# Replacing residues in an antibody against a Nocardioides cupin

The target is a cupin domain-containing protein from Nocardioides.

Target sequence: MEEPTYLPGLIGMLEPFEDKPRAQNVLVAQDAHVVLFEFAAGQTLHEHQAHHAVIVQCLAGHLRFEVGGAEHDLRPGDLIHLPPKLPHAVHALDDSTMTVTMLVAGER

Starting antibody Fv, with each chain numbered sequentially: VH: EVQLVESGGGLVQPGGSLRLSCAASGFSVRKRAVHWVRQAPGKGLEWVAVVRGSRGVTNYADSVKGRFTISADTSKNTAYLQMNSLRAEDTAVYYCSRLYQTSSEEIWYWGQGTLVTVSS VL: DIQMTQSPSSLSASVGDRVTITCRASQDIGNYLAWYQQKPGKAPKLLIYSASTLQSGVPSRFSGSRSGTDFTLTISSLQPEDFATYYCQQHLSDGLGITFGQGTKVEIK

Backbone model:
């Protein structure tokens, strides 16, 4: 039986690289993985795709998502869901904290 | 260009106090960790403390816990090391330093150091 | 605190010699280990980071390796400018816990 996990204080937990965002797995559970990203203003996570469906949340700052030919601004409290293998890119307009929750349930 | 300038060292009696300053330029002490590292005469390097202002993150070496306090003033882009209950073994050159880390490089920037002498 | 045990504390060598310096960590630190060179009156200079990655601008005669909690700095052919004191340094992934080894002084024979 998996125990609950408590993660206090995600905003500002990581220090970004000088030339790219820093990412760290902060939760690995049976049904979900959470990756924390920290961006300095102007940094970009270039176009890529994930094997799993993901929920992306902005915890602080201002992010611009490019996906499916459209742009979406994510501010604190905003959320975007991406289906598996959908190419997307992320650009930080301000110093930003972002979580990516990977939905790994049903994969064996 | 990253620069770190220490100040505030001097001669102090055992049990006394001293506050060191690390004025930073080329990066933000709010966003980037600043460390204090000391080197006693003829001895090796000893890490002392770290601060990053964005979260109030601090940590200390066991040898200084409870006596030293590190802080950051983001408006002055300066880190401070408040040293209380000083002992003779705290005599050292105190450096502030900062890790500059990219996808391909790791560079520790060091200041020139400030001498603290604890002596009767 | 993580202890870093560095050896030897000093060594004497001639120009052209192969020099090996070791550090042992008291617990698993992964590859979070760096090697520094320090000359008298100067701040330390980074040589190797992530256990084995050579810092930009550092001569290729310097190399680092890891076996478990044992880490090695090697100078393949010692040069006159390499007479200095060398330190290993561990840091956790976000840089908030740092420990140095005691240092190894490399002297001319």
């Amino acid at each position: 039986m998996e125990e609950p996990t408590y993660l206090p204080g995600l905003i500002g937990m990581l220090e970004p690289f000088e030339d790219k965002p820093r990412a760290q797995n902060v939760l690995v559970a049976q049904d979900a993985h959470v990756v924390l990203f920290e961006f300095a203003a102007g940094q970009t996570l270039h176009e890529h795709q994930a094997h799993h469906a993901v929920i992306v949340q902005c915890l602080a700052g201002h992010l611009r998502f490019e996906v499916g030919g459209a742009e979406h601004d994510l501010r604190p409290g905003d959320l975007i869901h991406l289906p598996p293998k959908l190419p997307h890119a992320v650009h930080a307009l301000d110093d930003s904290t972002m979580t990516v929750t990977m939905l790994v349930a049903g994969e064996r | 260009e990253v620069q770190l300038v220490e100040s505030g060292g001097g001669l102090v009696q055992p049990g006394g106090s001293l506050r060191l300053s690390c004025a930073a330029s080329g990066f933000s002490v709010r966003k980037r960790a600043v460390h204090w590292v000391r080197q006693a005469p003829g001895k090796g390097l000893e890490w002392v403390a770290v601060v990053r202002g964005s979260r109030g993150v601090t940590n200390y070496a066991d040898s200084v816990k409870g006596r030293f306090t590190i802080s950051a003033d983001t408006s002055k882009n300066t880190a401070y090391l408040q040293m209380n209950s000083l002992r003779a073994e705290d005599t050292a050159v105190y450096y502030c330093s900062r890790l500059y880390q990219t996808s391909s490089e790791e560079i520790w920037y060091w200041g020139q150091g400030t001498l603290v002498t604890v002596s009767s | 605190d993580i202890q870093m045990t560095q050896s030897p504390s000093s060594l004497s060598a001639s120009v052209g010699d192969r020099v090996t310096i070791t550090c042992r960590a008291s617990q698993d630190i992964g590859n979070y280990l760096a090697w520094y060179q320090q000359k008298p009156g100067k701040a330390p200079k980074l040589l190797i980071y992530s256990a084995s990655t050579l810092q930009s601008g550092v001569p290729s005669r310097f190399s680092g390796s890891r076996s478990g909690t044992d880490f090695t700095l090697t100078i393949s052919s010692l040069q006159p400018e390499d007479f200095a004191t060398y330190y290993c340094q561990q840091h956790l992934s976000d840089g908030l816990g740092i420990t140095f080894g005691q240092g190894t002084k490399v002297e001319i024979k």

All structures and binding outcomes here are computed predictions, not measurements.

## Heavy R98H + L99Y

In CDR-H3, heavy Arg98 forms a salt bridge with target Glu18, while heavy Leu99 only grazes target Glu15. With histidine and tyrosine in their places, the candidate scores far below the starting design, which remains the reference, the best design so far.

No reliable pose emerges. Losing the charge pair is a plausible cause, but the two replacements cannot be judged separately.

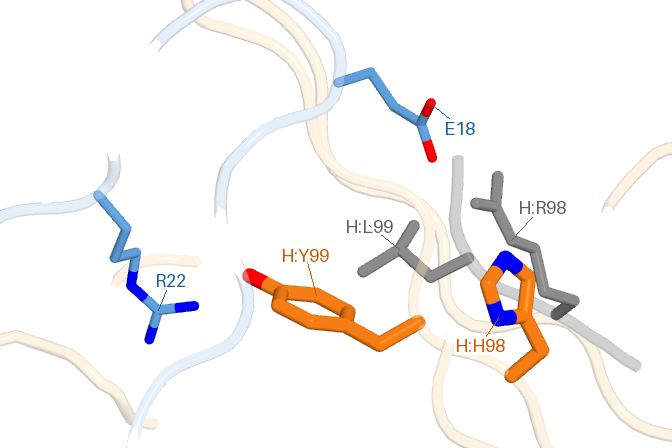
Heavy R98H + L99Y near target Glu18 and Arg22, with old side chains gray, new ones orange and target residues blue. In every panel, a dashed line is a polar contact in that particular model; the text counts only contacts that most of the models share.

## Heavy R32N + S103F

Heavy Arg32, in CDR-H1, pairs with target Glu15 and Glu18 and hydrogen-bonds to the Pro16 backbone. Heavy Ser103, in CDR-H3, hydrogen-bonds to target Asp19 and rests against Lys20. Replacing both is predicted to destabilize the complex severely.

The new arrangement is uncertain. Asparagine lacks arginine's charge and phenylalanine lacks serine's hydroxyl, so either could be responsible.

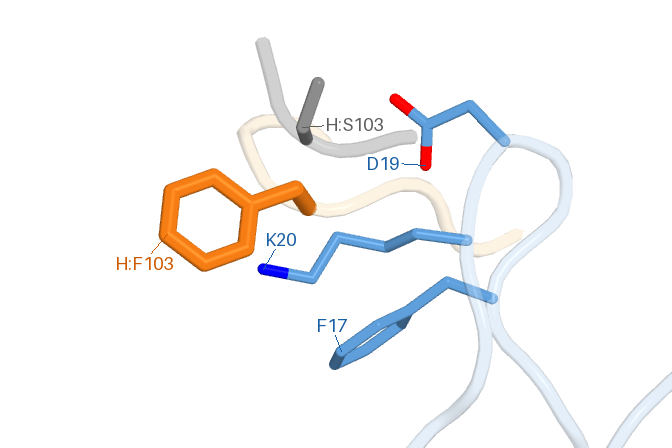
Heavy S103F beside target Phe17, Asp19 and Lys20.

## Heavy K31Y + S54D

Heavy Lys31, in CDR-H1, makes a salt bridge with target Asp95, and heavy Ser54, in CDR-H2, lightly brushes target Gly12. This candidate is expected to be a much weaker binder.

It cannot be placed with confidence. Removing a positive charge and adding a negative one may be unfavorable near the target's aspartate.

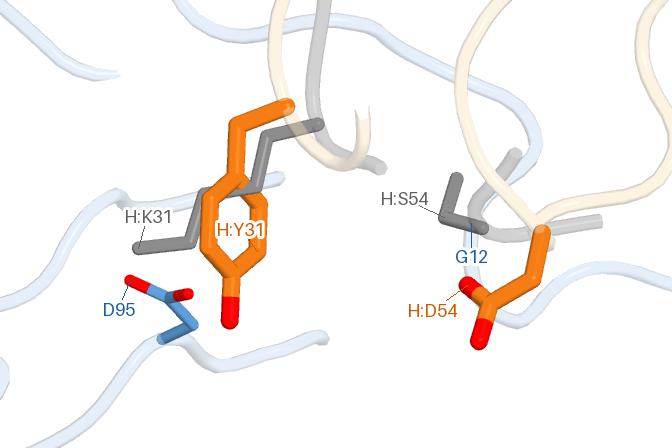
Heavy K31Y + S54D laid onto the reference pose, with target Gly12 and Asp95.

## Heavy R52W + S103K

Heavy Arg52, in CDR-H2, hydrogen-bonds to the target backbone at Gly12 and Met13 and pairs with Glu15. It becomes tryptophan, while heavy Ser103, the partner of target Asp19, becomes lysine. The result scores far below the reference.

There is no dependable structure to inspect. Tryptophan probably cannot reproduce arginine's polar network, and lysine may sit poorly beside target Lys20.

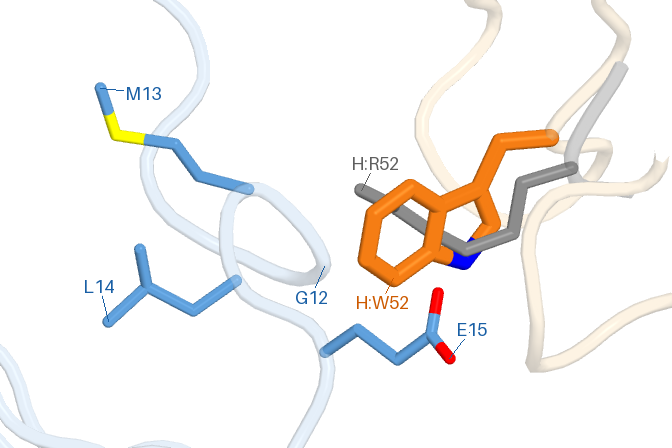
Heavy R52W laid onto the reference pose, with target Gly12, Met13, Leu14 and Glu15.

## Heavy R55Y + Q101I

Heavy Arg55, in CDR-H2, lies against target Gly9, Gly12 and Met13. Heavy Gln101, in CDR-H3, touches target Phe17 and hydrogen-bonds to Arg22 and the Glu18 backbone. The candidate scores about level with the reference and is not carried forward.

Heavy Tyr55 makes new hydrogen bonds to target Glu38 and the stretch from Asp95 to Thr97. Heavy Ile101 keeps the Phe17 contact and the backbone bond but loses Arg22, and heavy Arg32 and Arg52 lose their salt bridges to target Glu15. Gains and losses appear to cancel.

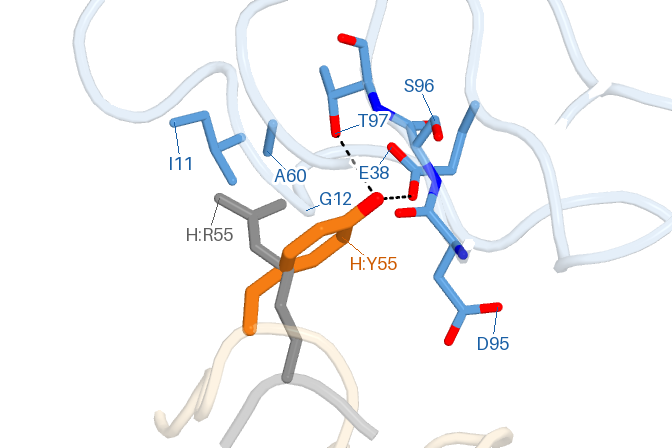
Heavy R55Y with the old binder laid onto the new pose, near target Ile11, Gly12, Glu38, Ala60 and Asp95 to Thr97.

## Heavy R52S + S103G

Both replacements shorten a side chain: heavy Arg52 reaches target Gly12, Met13 and Glu15, and heavy Ser103 meets target Asp19 and Lys20. The prediction is a much weaker binder.

The pose is unresolved. Serine is probably too short to stand in for arginine, and glycine removes a hydroxyl while making the loop more flexible.

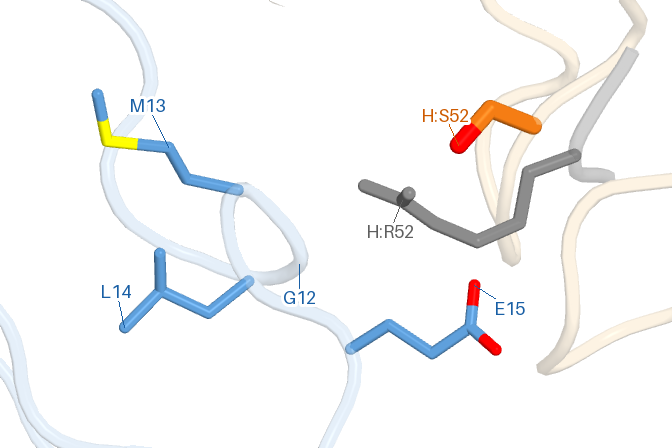
Heavy R52S laid onto the reference pose, beside target Gly12 through Glu15.

## Heavy R32Y

Heavy Arg32, with its salt bridges to target Glu15 and Glu18 and its bond to the Pro16 backbone, now changes alone. Tyrosine here is predicted to destabilize the complex.

The ring lies against target Glu15, Pro16 and Glu18 but makes none of those polar interactions. Covering this acidic patch seems to be worth less than complementing its charge.

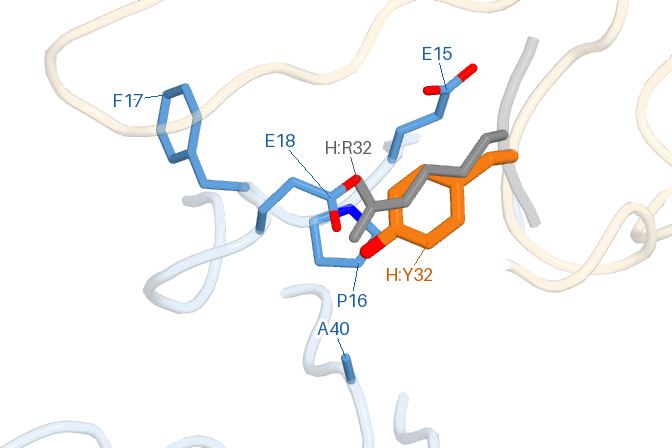
Heavy R32Y among target Glu15, Pro16, Phe17, Glu18 and Ala40.

## Heavy R32S

Serine takes the place of the same heavy Arg32, which spans target Glu15, Pro16 and Glu18. This candidate scores far below the reference.

No trustworthy pose results. Tyrosine at least preserves packing, whereas serine gives up both bulk and charge. That suggests both matter, which also fits the candidate containing asparagine here.

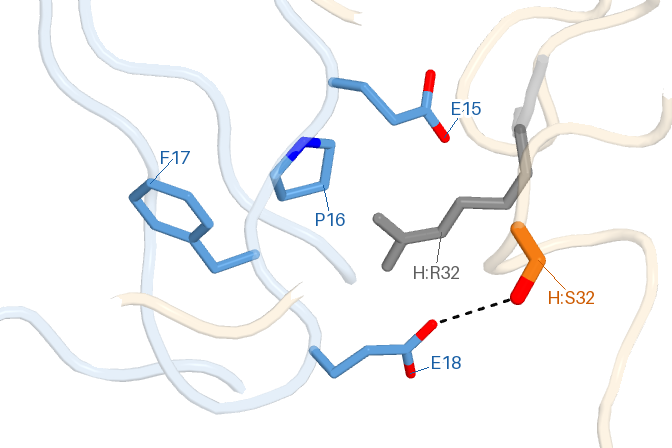
Heavy R32S next to target Glu15 through Glu18.

## Heavy R52V + S54L

Hydrophobic residues replace heavy Arg52, which bonds to target Gly12, Met13 and Glu15, and heavy Ser54, which just reaches Gly12. The candidate is expected to be a weaker binder.

Heavy Val52 has no lasting contact, and heavy Leu54 only skims target Asp95, so little seems to compensate for the lost polar bonds. Every candidate lacking heavy Arg52 has fallen behind, though always with a second replacement present.

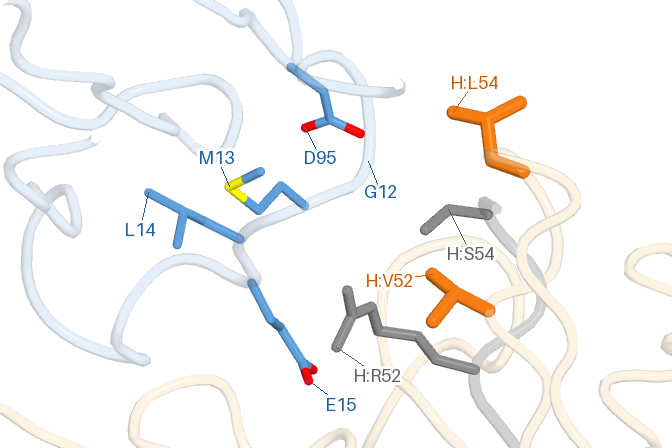
Heavy R52V + S54L with target Gly12 through Glu15 and Asp95.

## Light G95L + L96R

In CDR-L3, neither light Gly95 nor light Leu96 touches the target consistently. Changing them to leucine and arginine is predicted to stabilize the complex, and this candidate becomes the reference.

The pose shifts. Light Leu95 lies along target Gly12 to Glu15 and forms a backbone-to-backbone hydrogen bond with Met13. Light Arg96 hydrogen-bonds to the target backbone at Gly9, Ile11 and Gly12. Elsewhere, heavy Ser54 gains a bond to target Asp95, while heavy Arg30 and Arg32 lose salt bridges to target Asp95 and Glu15, respectively.

The benefit probably comes from putting two idle positions to work: leucine supplies nonpolar surface, and arginine can donate hydrogen bonds to several carbonyls. The credit belongs to the pair.

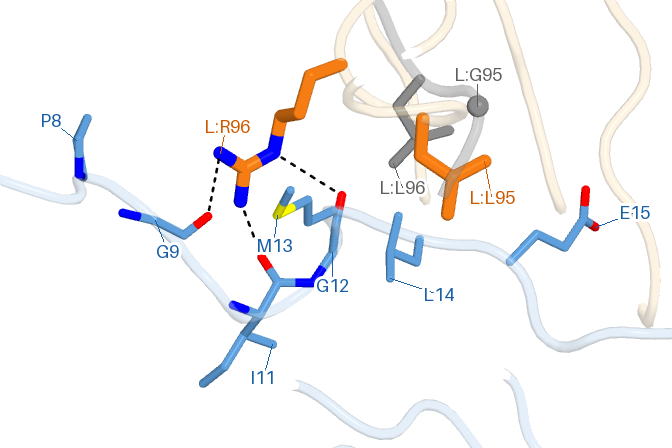
Light G95L + L96R with the old binder laid onto the new pose, beside target Pro8, Gly9 and Ile11 through Glu15.

## Light and heavy context retained, heavy R98Y

Heavy Arg98 still forms its salt bridge with target Glu18 in the new reference. With tyrosine there, a much weaker binder is expected.

Heavy Tyr98 hydrogen-bonds to Glu18, and light Leu95 loses its packing and backbone bond with target Met13. A neutral donor appears to be a poor substitute for a positive charge, consistent with the earlier candidate containing histidine.

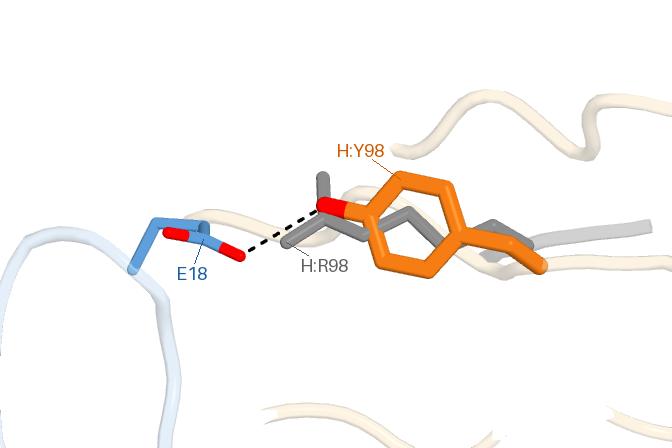
Heavy R98Y facing target Glu18.

## Heavy T102V

Heavy Thr102, in CDR-H3, rests against target Asp19. Valine has nearly the same shape, with a methyl in place of the hydroxyl. The replacement is predicted to destabilize the complex greatly.

Heavy Val102 touches target Glu18 instead. Heavy Ser103 loses contact with target Lys20 and light Arg96 loses its bond to target Gly12, although heavy Arg32 regains its bridge to target Glu15. These shifts do not readily explain so large a drop; a polar group may simply suit the acidic surroundings better.

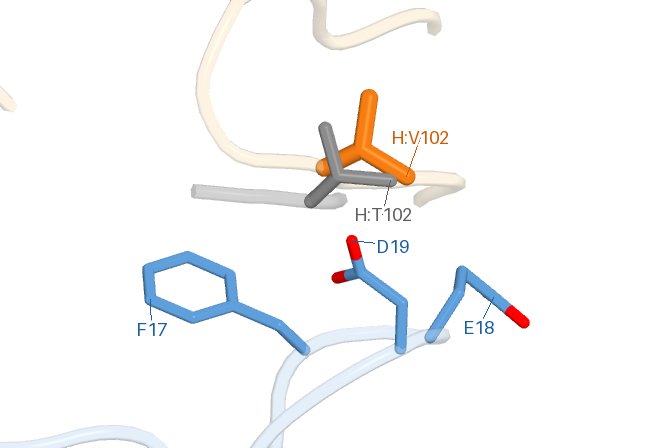
Heavy T102V alongside target Phe17, Glu18 and Asp19.

## Light Y32N

Light Tyr32, in CDR-L1, leans on target Gln24. With asparagine instead, predicted stability is about unchanged, and the reference keeps tyrosine.

Light Asn32 makes no persistent contact, and light Leu92 loses its bond to target Gln24. Meanwhile, heavy Arg30 and Arg52 gain salt bridges to target Asp95 and Glu38. Either the ring contributes little or these gains offset its loss.

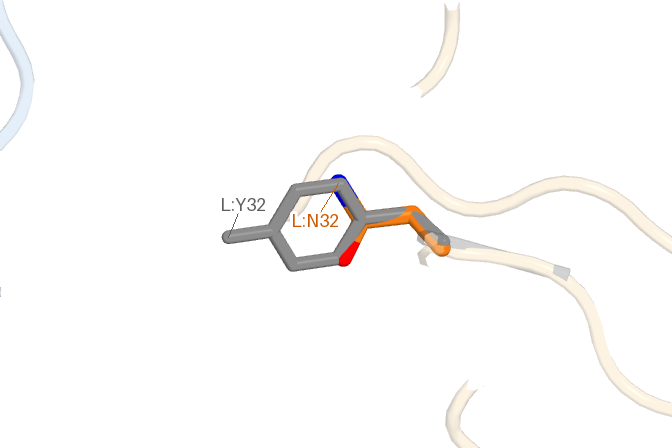
Light Y32N with the old binder laid onto the new pose and no target residue close enough to draw.

## Light S93Y

Light Ser93, in CDR-L3, touches target Met13. The tyrosine candidate is expected to be a stronger binder and takes over as the reference.

Light Tyr93 also sits against Met13, and an aromatic ring plausibly offers methionine a broader surface than serine does. Indirect effects may help too: heavy Val57 now meets target Gly12, light Tyr32 hydrogen-bonds to target Gln24, and light Asp94 trades a bond to the target backbone at Met13 for one at Glu15.

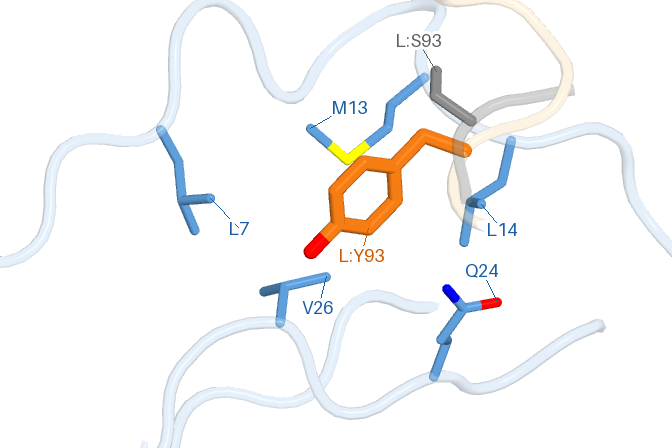
Light S93Y amid target Leu7, Met13, Leu14, Gln24 and Val26.

## Heavy G53H

Heavy Gly53, in CDR-H2, has no regular partner on the target. Histidine here scores about the same as the reference and is not kept.

The new side chain finds no partner either, which probably explains the neutral result despite a few changes in neighboring contacts.

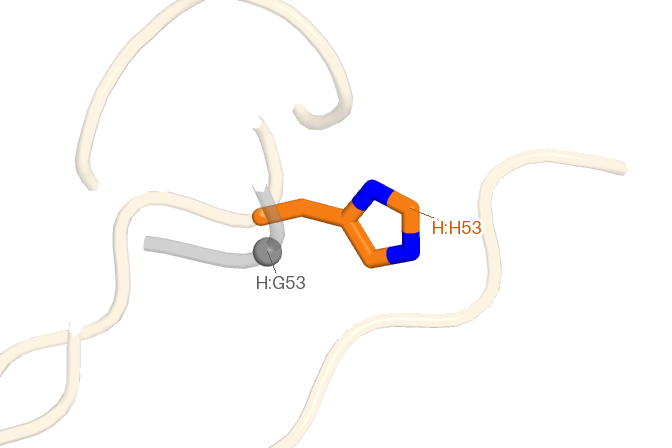
Heavy G53H, with no target residue near enough to show.

## Light Y93S + R96P

Light Tyr93, against target Met13, returns to serine. Proline replaces light Arg96, which bonds to the target backbone at Gly9 and Ile11 and also touches Met13. Together they are predicted to destabilize the complex sharply.

Light Ser93 scarcely reaches Met13, and light Pro96 has no stable contact. The reversal undoes a gain, and proline likely adds to the cost because it donates no hydrogen bonds and constrains the loop.

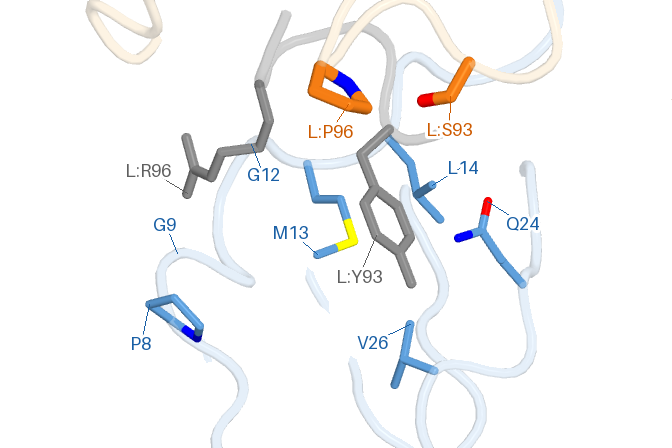
Light Y93S + R96P near target Pro8, Gly9, Gly12, Met13, Leu14, Gln24 and Val26.

## Heavy S104K

Heavy Ser104, in CDR-H3, makes no sustained contact with the target. With lysine there, the candidate is expected to bind about as well as the reference, which stays in place.

Heavy Lys104 also remains unengaged. Extra positive charge seems to bring little unless it reaches a partner.

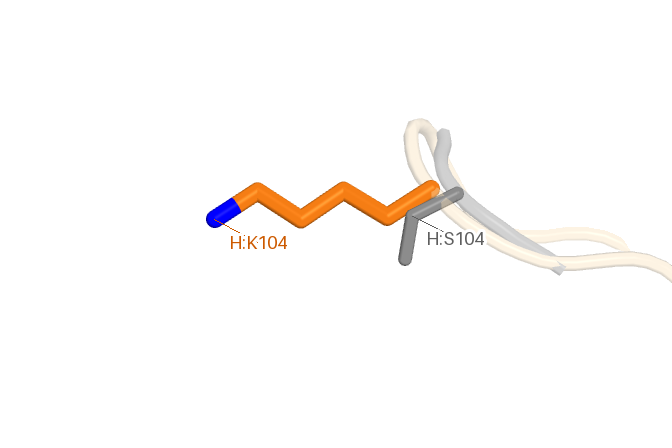
Heavy S104K, with no target residue within drawing range.

## Heavy S54D + light L95H

Heavy Ser54 hydrogen-bonds to target Asp95. Light Leu95 covers target Gly12 to Glu15 and shares a backbone bond with Met13. With aspartate and histidine in these positions, the candidate scores far below the reference.

Heavy Asp54 puts a negative charge close to target Asp95. Light His95 touches target Met13 and bonds to the Gly9 backbone, but loses the wider packing and the Met13 bond. Repulsion and reduced packing may both contribute.

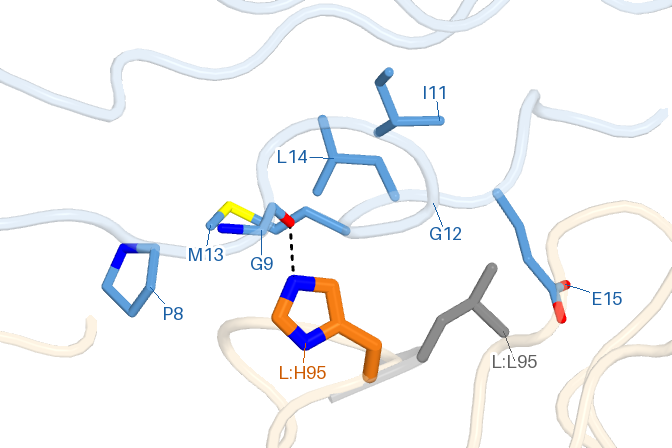
Light L95H beside target Pro8, Gly9 and Ile11 through Glu15.

## The final design

The best design carries light S93Y + G95L + L96R with an unchanged heavy chain, and is expected to be a much stronger binder than the start. Its interface is predicted with confidence.

Final sequence: VH: EVQLVESGGGLVQPGGSLRLSCAASGFSVRKRAVHWVRQAPGKGLEWVAVVRGSRGVTNYADSVKGRFTISADTSKNTAYLQMNSLRAEDTAVYYCSRLYQTSSEEIWYWGQGTLVTVSS VL: DIQMTQSPSSLSASVGDRVTITCRASQDIGNYLAWYQQKPGKAPKLLIYSASTLQSGVPSRFSGSRSGTDFTLTISSLQPEDFATYYCQQHLYDLRGITFGQGTKVEIK

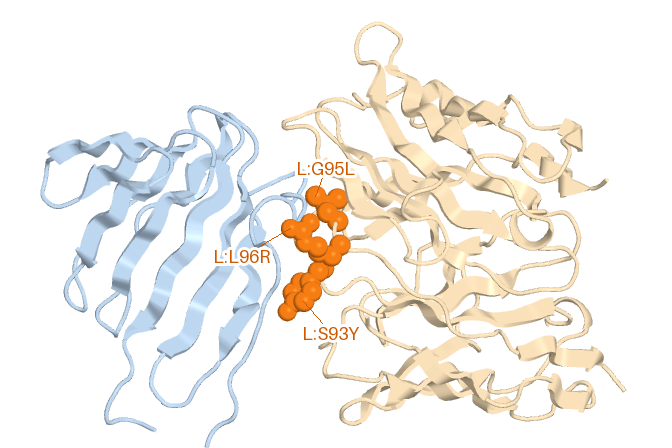
The whole final complex, with the target pale blue, the binder pale orange and side chains that differ from the start as orange spheres.

## What this target wants from a binder

The predictions favor long, positively charged side chains at heavy 32 and 98, where arginines pair with target Glu18. Beside them, they favor small polar residues against target Asp19: heavy Thr102 and, less certainly because it never changes alone, heavy Ser103. Keeping heavy Arg52 also looks prudent, although it is not among the final contacts and is only replaced in pairs.

The predicted gains come from CDR-L3 engaging the target loop from Gly9 to Glu15. The favored combination is an aromatic ring at light 93 and a hydrophobic side chain at light 95, both against target Met13, with arginine at light 96 donating hydrogen bonds to the target backbone.

The predictions disfavor neutral replacements for the arginines at target Glu18 and valine at heavy 102. Paired replacements also argue against an acid at heavy 54 near target Asp95, histidine at light 95 and proline at light 96. Added bulk or charge that never reaches the target, as at heavy 53 and 104, brings no predicted benefit.